# Antibody mutants against UPF0235 protein ZRA01_07530

The target is UPF0235 protein ZRA01_07530 from Betaproteobacteria.

Target sequence: MSWYAQAADGSLILTLHIQPGARKTEIAGLHGGALKIRLAAPPVDGKANAALLGFLAKTCGVSKSAVELISGDSSRAKRVRLRGADLDRVAGLAGD

Starting antibody Fv, with heavy (HC) and light (LC) chains each numbered sequentially: VH: EVTLKESGPALVKPTQTLTLTCTFSGFSLNTEWMFVGWIRQPPGKALEWLANINWNDEKFYNPSLKNRLTISKDTSKNQVVLTMTNMDPVDTATYYCARITDRGNDVWGQGTMVTVSS VL: DIQMTQSPSSLSASVGDRVTITCLASEDKPFLVAWYQQKPGKAPKLLIYANDILHSGVPSRFSGSGSGTDYTLTISSLQPEDFATYYCQQNGVRTHTFGGGTKVEIK

In silico complex, binder last:
């Protein structure tokens, strides 16, 4: 099961499992068909979501406006859209 | 409000070229990541994708029809044009245009019926 | 090219039934599937995108699932207004392939 897929407009859709309240923000490998991300943000959905989108923009080398939460606003299971990201760079995020 | 409307002839003779125009409002093909596409449906049959064009003027065609299709846009008029050559009675169908986003075909026109007959 | 094989081609069910429609992709690629509803004489309407995300305004009795080659649309409790034909579609930048459709008739 792939945690990323290309959408009809060429953007990438990511399937994520989020663990807020961590000491540092990091990618923690795969979890049940999702990319697991630990967030150094309080478990308040607005703050965790903003931290997640900022982390993904920086990690994927795109602007913050290129990253959008498309599902899971108040859930640890989230779907995020990336526009203009390099496919190989994104695919490599799950690398060991 | 996003709308699309198809226009063109209701009747085309075999071998003629069909030209259809999609006129849309509520969005622009100058907007990044916006696509408009064409889909047809013969009476009582399944949907068949024909072609897409995007904001960057990239064009994508159904491989089985590629040599008969041309898609173009006039962004200043909010129009997309599909041309299909060498029409045949099997091409009789309702033709739709649709907006395409990361969600797929999220807004459709009402469709226009094109009959290919002598 | 990816083929989308949709089954069944038609079915009859009663109001309140759970209905499941299957779409099989010819290749296991990381693409996304959308589902459309079409009523007679009308253009299709988007129901579900990205395999399982409900489009705005679509009743929660509709759900999507699947990955790899196997994708499903489920109507948890069929209603009279759900009489329609349903289509899956693989979404990709280069090609967009529809399934053959499933006509749902209410018994």
């Amino acid at each position: 099961m792939s945690w990323y897929a290309q959408a009809a407009d060429g953007s990438l859709i990511l399937t994520l499992h989020i663990q807020p309240g961590a000491r540092k923000t990091e990618i923690a490998g795969l979890h049940g068909g999702a990319l697991k991300i630990r967030l150094a943000a309080p478990p308040v959905d607005g703050k965790a979501n903003a931290a997640l989108l900022g982390f993904l923009a920086k990690t994927c080398g795109v602007s913050k406006s290129a990253v959008e939460l498309i599902s899971g606003d108040s859930s640890r299971a989230k779907r995020v859209r990336l526009r203009g990201a390099d496919l190989d760079r994104v695919a490599g995020l799950a690398g060991d | 409000e996003v709308t699309l409307k198809e226009s063109g002839p209701a009747l085309v003779k075999p071998t003629q070229t069909l030209t259809l125009t999609c006129t849309f409002s509520g969005f622009s093909l100058n907007t990044e990541w916006m696509f408009v596409g064409w889909i047809r449906q013969p009476p009582g049959k399944a949907l068949e994708w024909l072609a897409n064009i995007n904001w960057n003027d990239e064009k994508f065609y159904n491989p089985s029809l590629k040599n008969r299709l041309t898609i173009s846009k006039d962004t200043s008029k909010n129009q997309v044009v599909l041309t299909m050559t060498n029409m045949d009675p099997v091409d009789t169908a309702t033709y739709y245009c649709a907006r395409i986003t990361d969600r797929g075909n999220d807004v459709w026109g009402q469709g226009t019926m094109v009959t290919v007959s002598s | 090219d990816i083929q989308m094989t949709q089954s069944p081609s038609s079915l009859s069910a009663s109001v309140g039934d759970r209905v499941t429609i299957t779409c099989l992709a010819s290749e296991d690629k990381p693409f996304l599937v959308a589902w459309y509803q079409q009523k007679p004489g009308k253009a299709p309407k988007l129901l579900i995108y990205a395999n399982d995300i409900l489009h705005s305004g679509v009743p929660s009795r509709f759900s999507g699932s699947g990955s790899g080659t196997d994708y499903t649309l489920t109507i948890s409790s069929l209603q009279p207004e759900d009489f329609a034909t349903y289509y899956c579609q693989q979404n990709g930048v280069r090609t967009h392939t529809f399934g053959g459709g499933t006509k749902v008739e209410i018994k």

Every effect comes from comparing modelled interfaces, so structures and outcomes alike are computed, not measured.

1. Problem: LC Leu32 rests against target Ala5, Ala7 and Ile13, and LC Asp52 forms a salt bridge with target Arg79. What do the replacements LC L32R and D52N do? Solution: Predicted affinity is far lower, so the starting design stays. The mutant has no reliable placement on the target. Burying a charge among nonpolar residues and losing the salt bridge could both contribute.

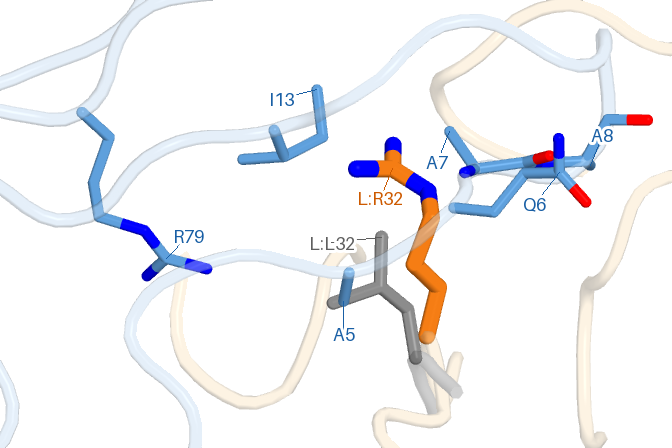
LC L32R overlaid on the earlier pose near target Ala5, Ala7 and Ile13, with the old side chain gray, the new one orange and target residues blue. These views use one predicted model apiece and draw its polar contacts as dashes; the discussion ignores those that don't recur across predictions.

2. Problem: HC Asp102 pairs with target Arg81 while lying near the like charge of target Asp9, and LC Ile53 contacts target Ile70. How do HC D102K and LC I53L fare? Solution: They are expected to hurt badly and are dropped. No dependable complex emerges. Lysine may repel target Arg81, though the leucine's share is unknown.

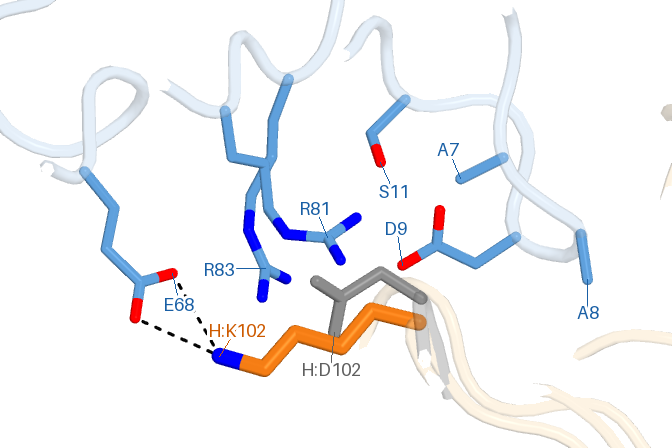
HC D102K beside target Asp9, Arg81 and Arg83.

3. Problem: Framework residue LC Tyr49 has no steady target contact, while LC Asp52 pairs with target Arg79. What follows from LC Y49R and D52S? Solution: Predicted affinity is much lower, and neither is kept. The binding geometry is uncertain, but removing an acid and adding a base plausibly suits the area around target Arg79 poorly.

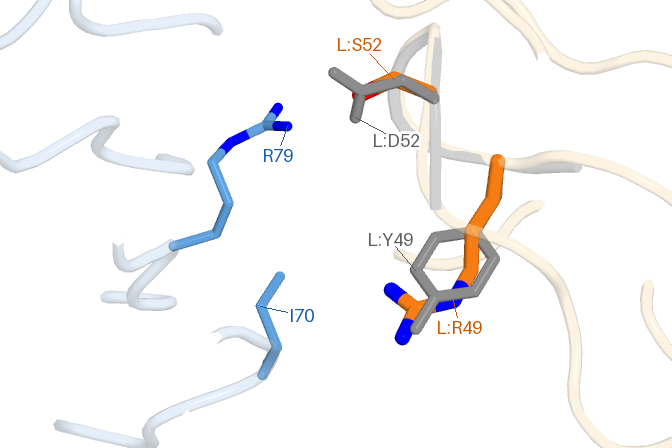
LC Y49R and D52S overlaid on the earlier pose near target Ile70 and Arg79.

4. Problem: LC Gly92, in CDR-L3, only grazes target Ala8. What does LC G92K do? Solution: It is expected to help, giving the best design so far. Lysine brushes target Gln6, Ala7 and Ala8. Elsewhere, HC Trp33 reaches target Asp9, LC Ile53 reaches target Ser71, and LC Pro30 meets target Ser2 but loses its backbone hydrogen bond to target Gln6. The benefit may come from this wider resettling.

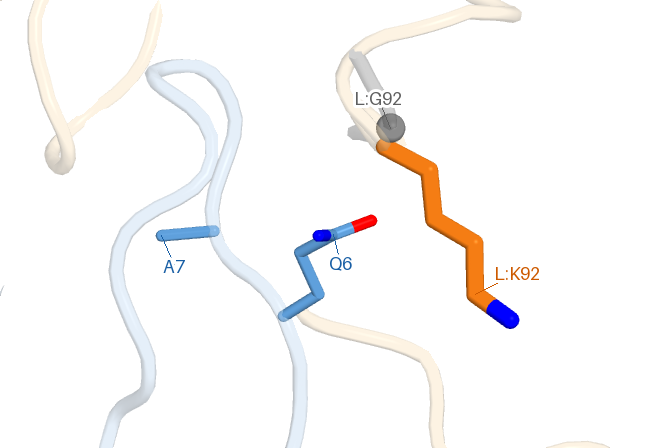
LC G92K beside target Gln6 and Ala7.

5. Problem: LC Leu32, in CDR-L1, lies against target Ala5, Ala7 and Ile13. What happens with LC L32V? Solution: Predicted affinity is about the same, so leucine stays. The shorter valine keeps target Ala7 and Ile13 but loses Ala5. LC Pro30 trades its contact with target Ser2 for the earlier hydrogen bond, and HC Asp102 gains a salt bridge to target Arg83. These shifts may cancel out.

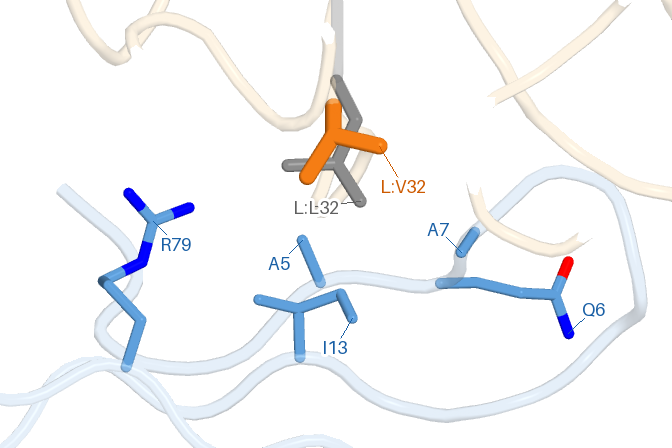
LC L32V near target Ala5, Ala7 and Ile13.

6. Problem: In CDR-H1, HC Trp33 covers target Asp9, Arg83 and Gly84, and HC Phe35 also meets target Asp9. What is the effect of HC W33G and F35G? Solution: The pair is expected to hurt severely and is discarded. The mutant finds no convincing position, probably because glycines supply none of the lost aromatic surface and may loosen the loop.

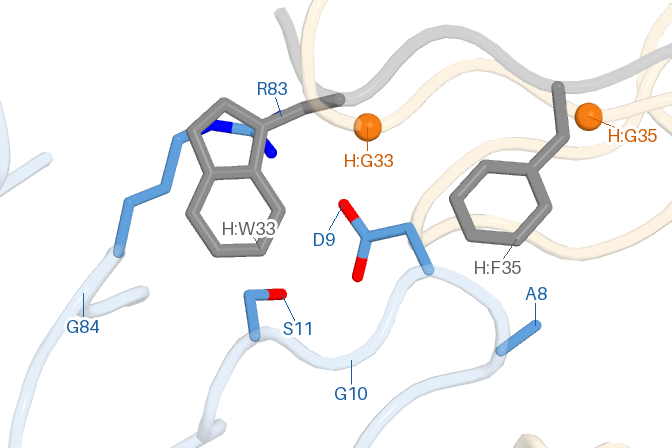
HC W33G and F35G facing target Asp9, Arg83 and Gly84.

7. Problem: What about HC W33G alone, replacing the ring that lies on target Asp9, Arg83 and Gly84? Solution: Predicted affinity is far lower, and tryptophan stays. Even with HC Phe35 present, the complex cannot be placed reliably. This suggests that the broad indole ring, spanning two target loops, is an anchor in its own right.

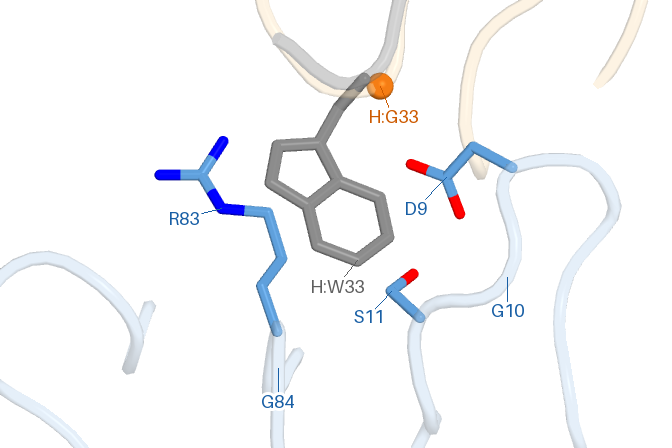
HC W33G near target Asp9, Arg83 and Gly84.

8. Problem: LC Tyr49 just skims target Ile70. How does LC Y49W compare? Solution: Predicted affinity is higher, and this mutant becomes the best design so far. Tryptophan settles against target Ile13 and Ile70, while LC Val93 gains contact with target Asp9. In this setting, the larger ring seems to cover the hydrophobic strand residues better.

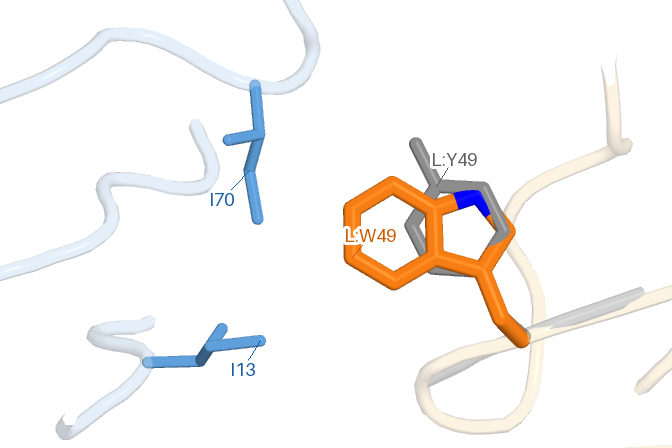
LC Y49W beside target Ile13 and Ile70.

9. Problem: LC Trp49 contacts target Ile13 and Ile70, and LC His96, in CDR-L3, lightly touches target Ala8. What do LC W49Y and H96M do together? Solution: They are expected to hurt and are not kept. Tyrosine only skims target Ile70, and methionine only skims target Ala8. LC Asn91 loses a backbone hydrogen bond to target Ala8, and LC Val93 leaves target Gly10. Either reduced hydrophobic cover or a disturbed CDR-L3 could be responsible.

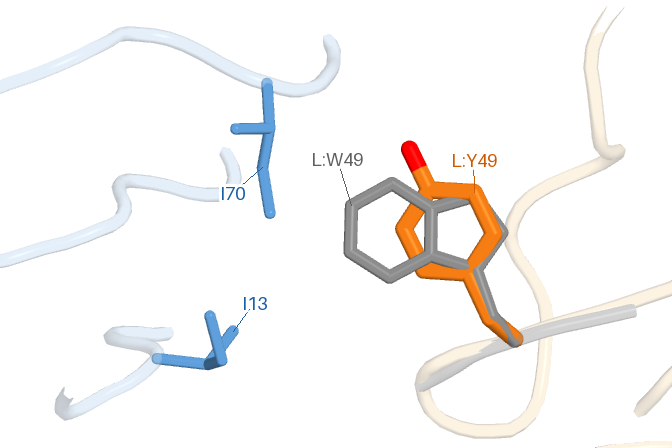
LC W49Y near target Ile13 and Ile70.

10. Problem: LC Ala50, in CDR-L2, makes a backbone hydrogen bond to target Arg79. What comes of LC A50D? Solution: Predicted affinity is much lower, so alanine remains. There is no trustworthy structure to explain why. Although an acid near arginine looks attractive, aspartate may be too large or too buried here.

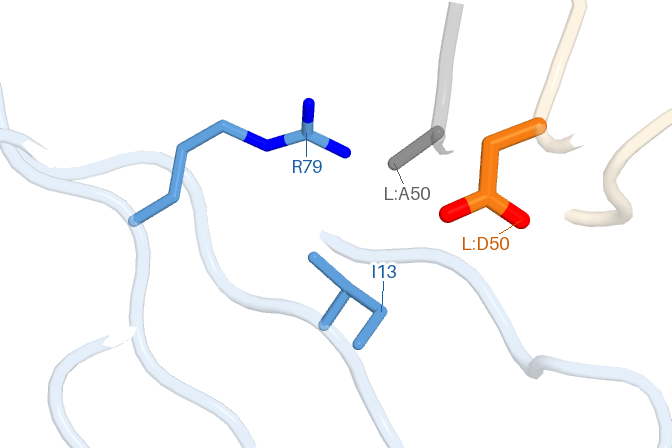
LC A50D beside target Ile13 and Arg79.

11. Problem: HC Asp102, in CDR-H3, forms a salt bridge with target Arg81, close to target Asp9. What does HC D102A change? Solution: It is expected to make little difference and is not adopted. Alanine still touches target Arg81 and makes a backbone hydrogen bond to target Asp9. Relief from repulsion between the two acids may offset the lost salt bridge.

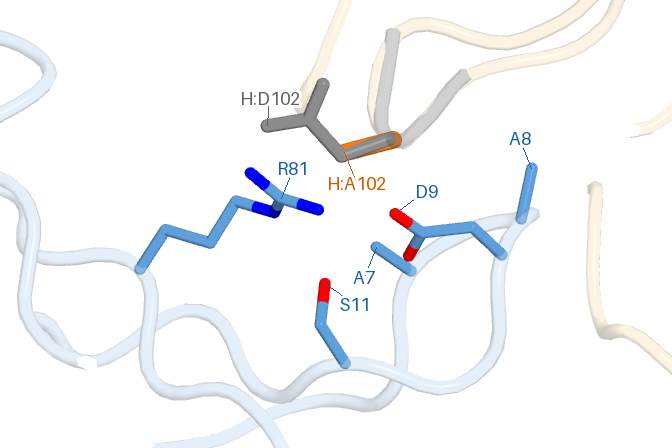
HC D102A near target Asp9 and Arg81.

12. Problem: HC Trp33 still spans target Asp9, Arg83 and Gly84. How does HC W33G fare with LC Trp49 present? Solution: Again it is expected to hurt greatly and is rejected. Glycine makes only faint contact with target Asp9 and Arg83, supporting the idea that the ring's surface is what matters.

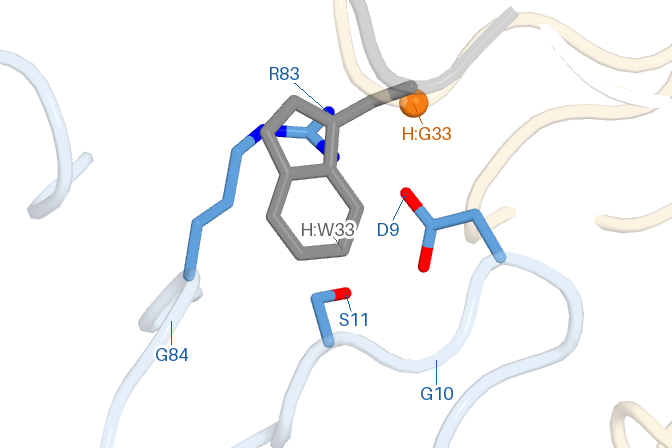
HC W33G opposite target Asp9, Arg83 and Gly84.

13. Problem: LC Asn91, in CDR-L3, rests on target Ala8, and their backbones share a hydrogen bond. What is the result of LC N91I? Solution: Predicted affinity is essentially unchanged, and asparagine stays. Isoleucine keeps the contact without the hydrogen bond, and LC Val93 leaves target Asp9. Nonpolar packing against the alanine may compensate.

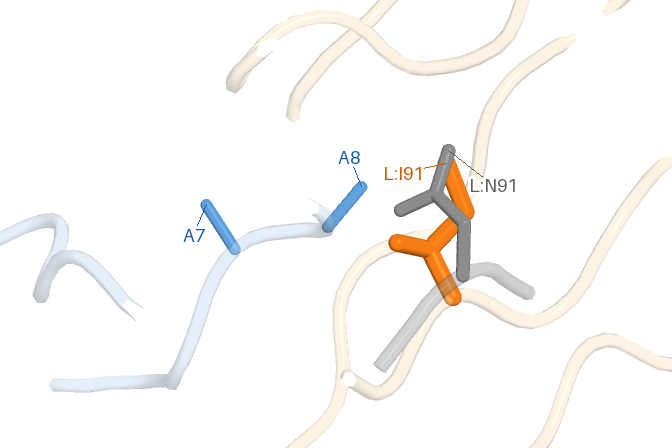
LC N91I beside target Ala7 and Ala8.

14. Problem: HC Gly104, in CDR-H3, grazes target Ala8, and LC Ala50 has its backbone hydrogen bond to target Arg79. What happens with HC G104W and LC A50Y? Solution: The mutant has far lower predicted affinity and is set aside. Its placement is unreliable. Large rings at two small positions may crowd the interface, but neither can be blamed alone.

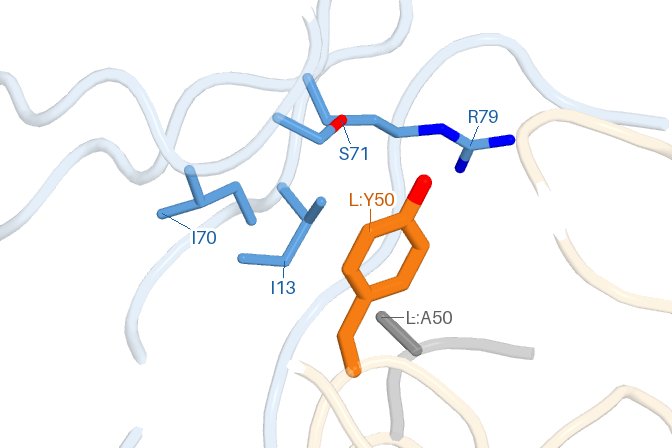
LC A50Y near target Ile13, Ile70 and Arg79.

15. Problem: LC Leu32 contacts target Ala5, Gln6, Ala7 and Ile13, while LC Lys92 brushes target Gln6 and Ala7. What do LC L32V and K92N do? Solution: Together they are expected to help, and both enter the best design so far. Valine touches the same residues more lightly, and asparagine sits against target Gln6. Backbone hydrogen bonds form from LC Pro30 to target Gln6 and from LC Val93 to target Ala7, while that from LC Asn91 to target Ala8 disappears. A closer fit along this strand may explain the gain. The neutral result for LC L32V earlier points toward the asparagine or the combination.

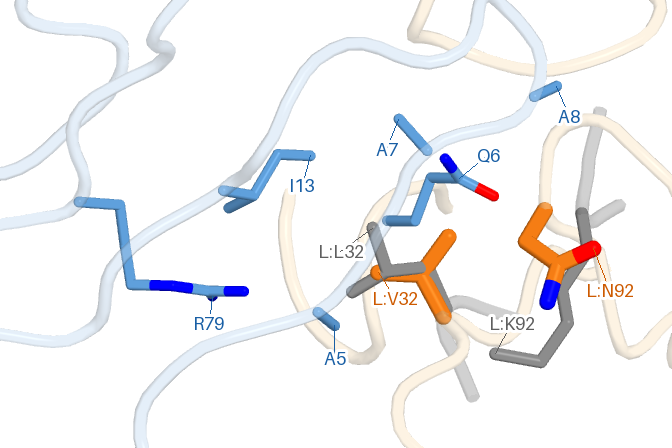
LC L32V and K92N around target Gln6, Ala7 and Ile13.

16. Problem: HC Ile100, in CDR-H3, presses on target Ala8, and LC Trp49 now rests on target Ile70 without Ile13. How do HC I100V and LC W49Y fare? Solution: Predicted affinity is higher, and both are kept. Valine only grazes target Ala8 and tyrosine only grazes target Ile70, while LC Val32 closes onto target Ala7. These contacts do not clearly explain the gain, and neither replacement can be credited alone.

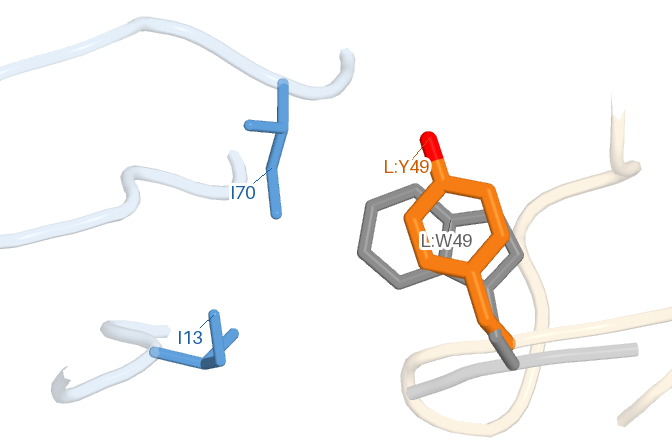
LC W49Y beside target Ile13 and Ile70.

Mutant 16 is the best overall, with far higher predicted affinity than the starting design. Its net replacements are HC I100V, LC L32V and LC G92N.

Final sequence: VH: EVTLKESGPALVKPTQTLTLTCTFSGFSLNTEWMFVGWIRQPPGKALEWLANINWNDEKFYNPSLKNRLTISKDTSKNQVVLTMTNMDPVDTATYYCARVTDRGNDVWGQGTMVTVSS VL: DIQMTQSPSSLSASVGDRVTITCLASEDKPFVVAWYQQKPGKAPKLLIYANDILHSGVPSRFSGSGSGTDYTLTISSLQPEDFATYYCQQNNVRTHTFGGGTKVEIK

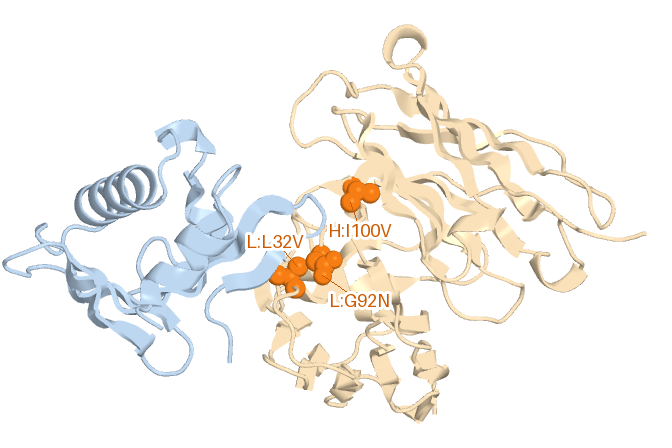
The final complex, with the target pale blue, the antibody pale orange and side chains that differ from the start as orange spheres.

The predictions favor a binder that lays a broad aromatic ring, HC Trp33, across target Asp9, Ser11, Arg83 and Gly84, with HC Phe35 alongside. They also favor a close fit along target Gln6 to Gly10, with backbone hydrogen bonds from LC Pro30 and Val93, a compact nonpolar side chain at LC 32 and asparagine at LC 92. Near target Arg79, they favor keeping the small LC Ala50 and probably the acidic LC Asp52, although the latter is only replaced alongside other residues.

There is more freedom at HC 102, which accepts aspartate or alanine, and at LC 91, which accepts asparagine or isoleucine. An aromatic residue suits LC 49, with tryptophan and tyrosine each appearing in favored mutants. The predictions argue against glycine at HC 33 and aspartate at LC 50. On the weaker evidence of paired replacements, they also disfavor positive charge at LC 32, LC 49 or HC 102, and bulky rings at LC 50 or HC 104.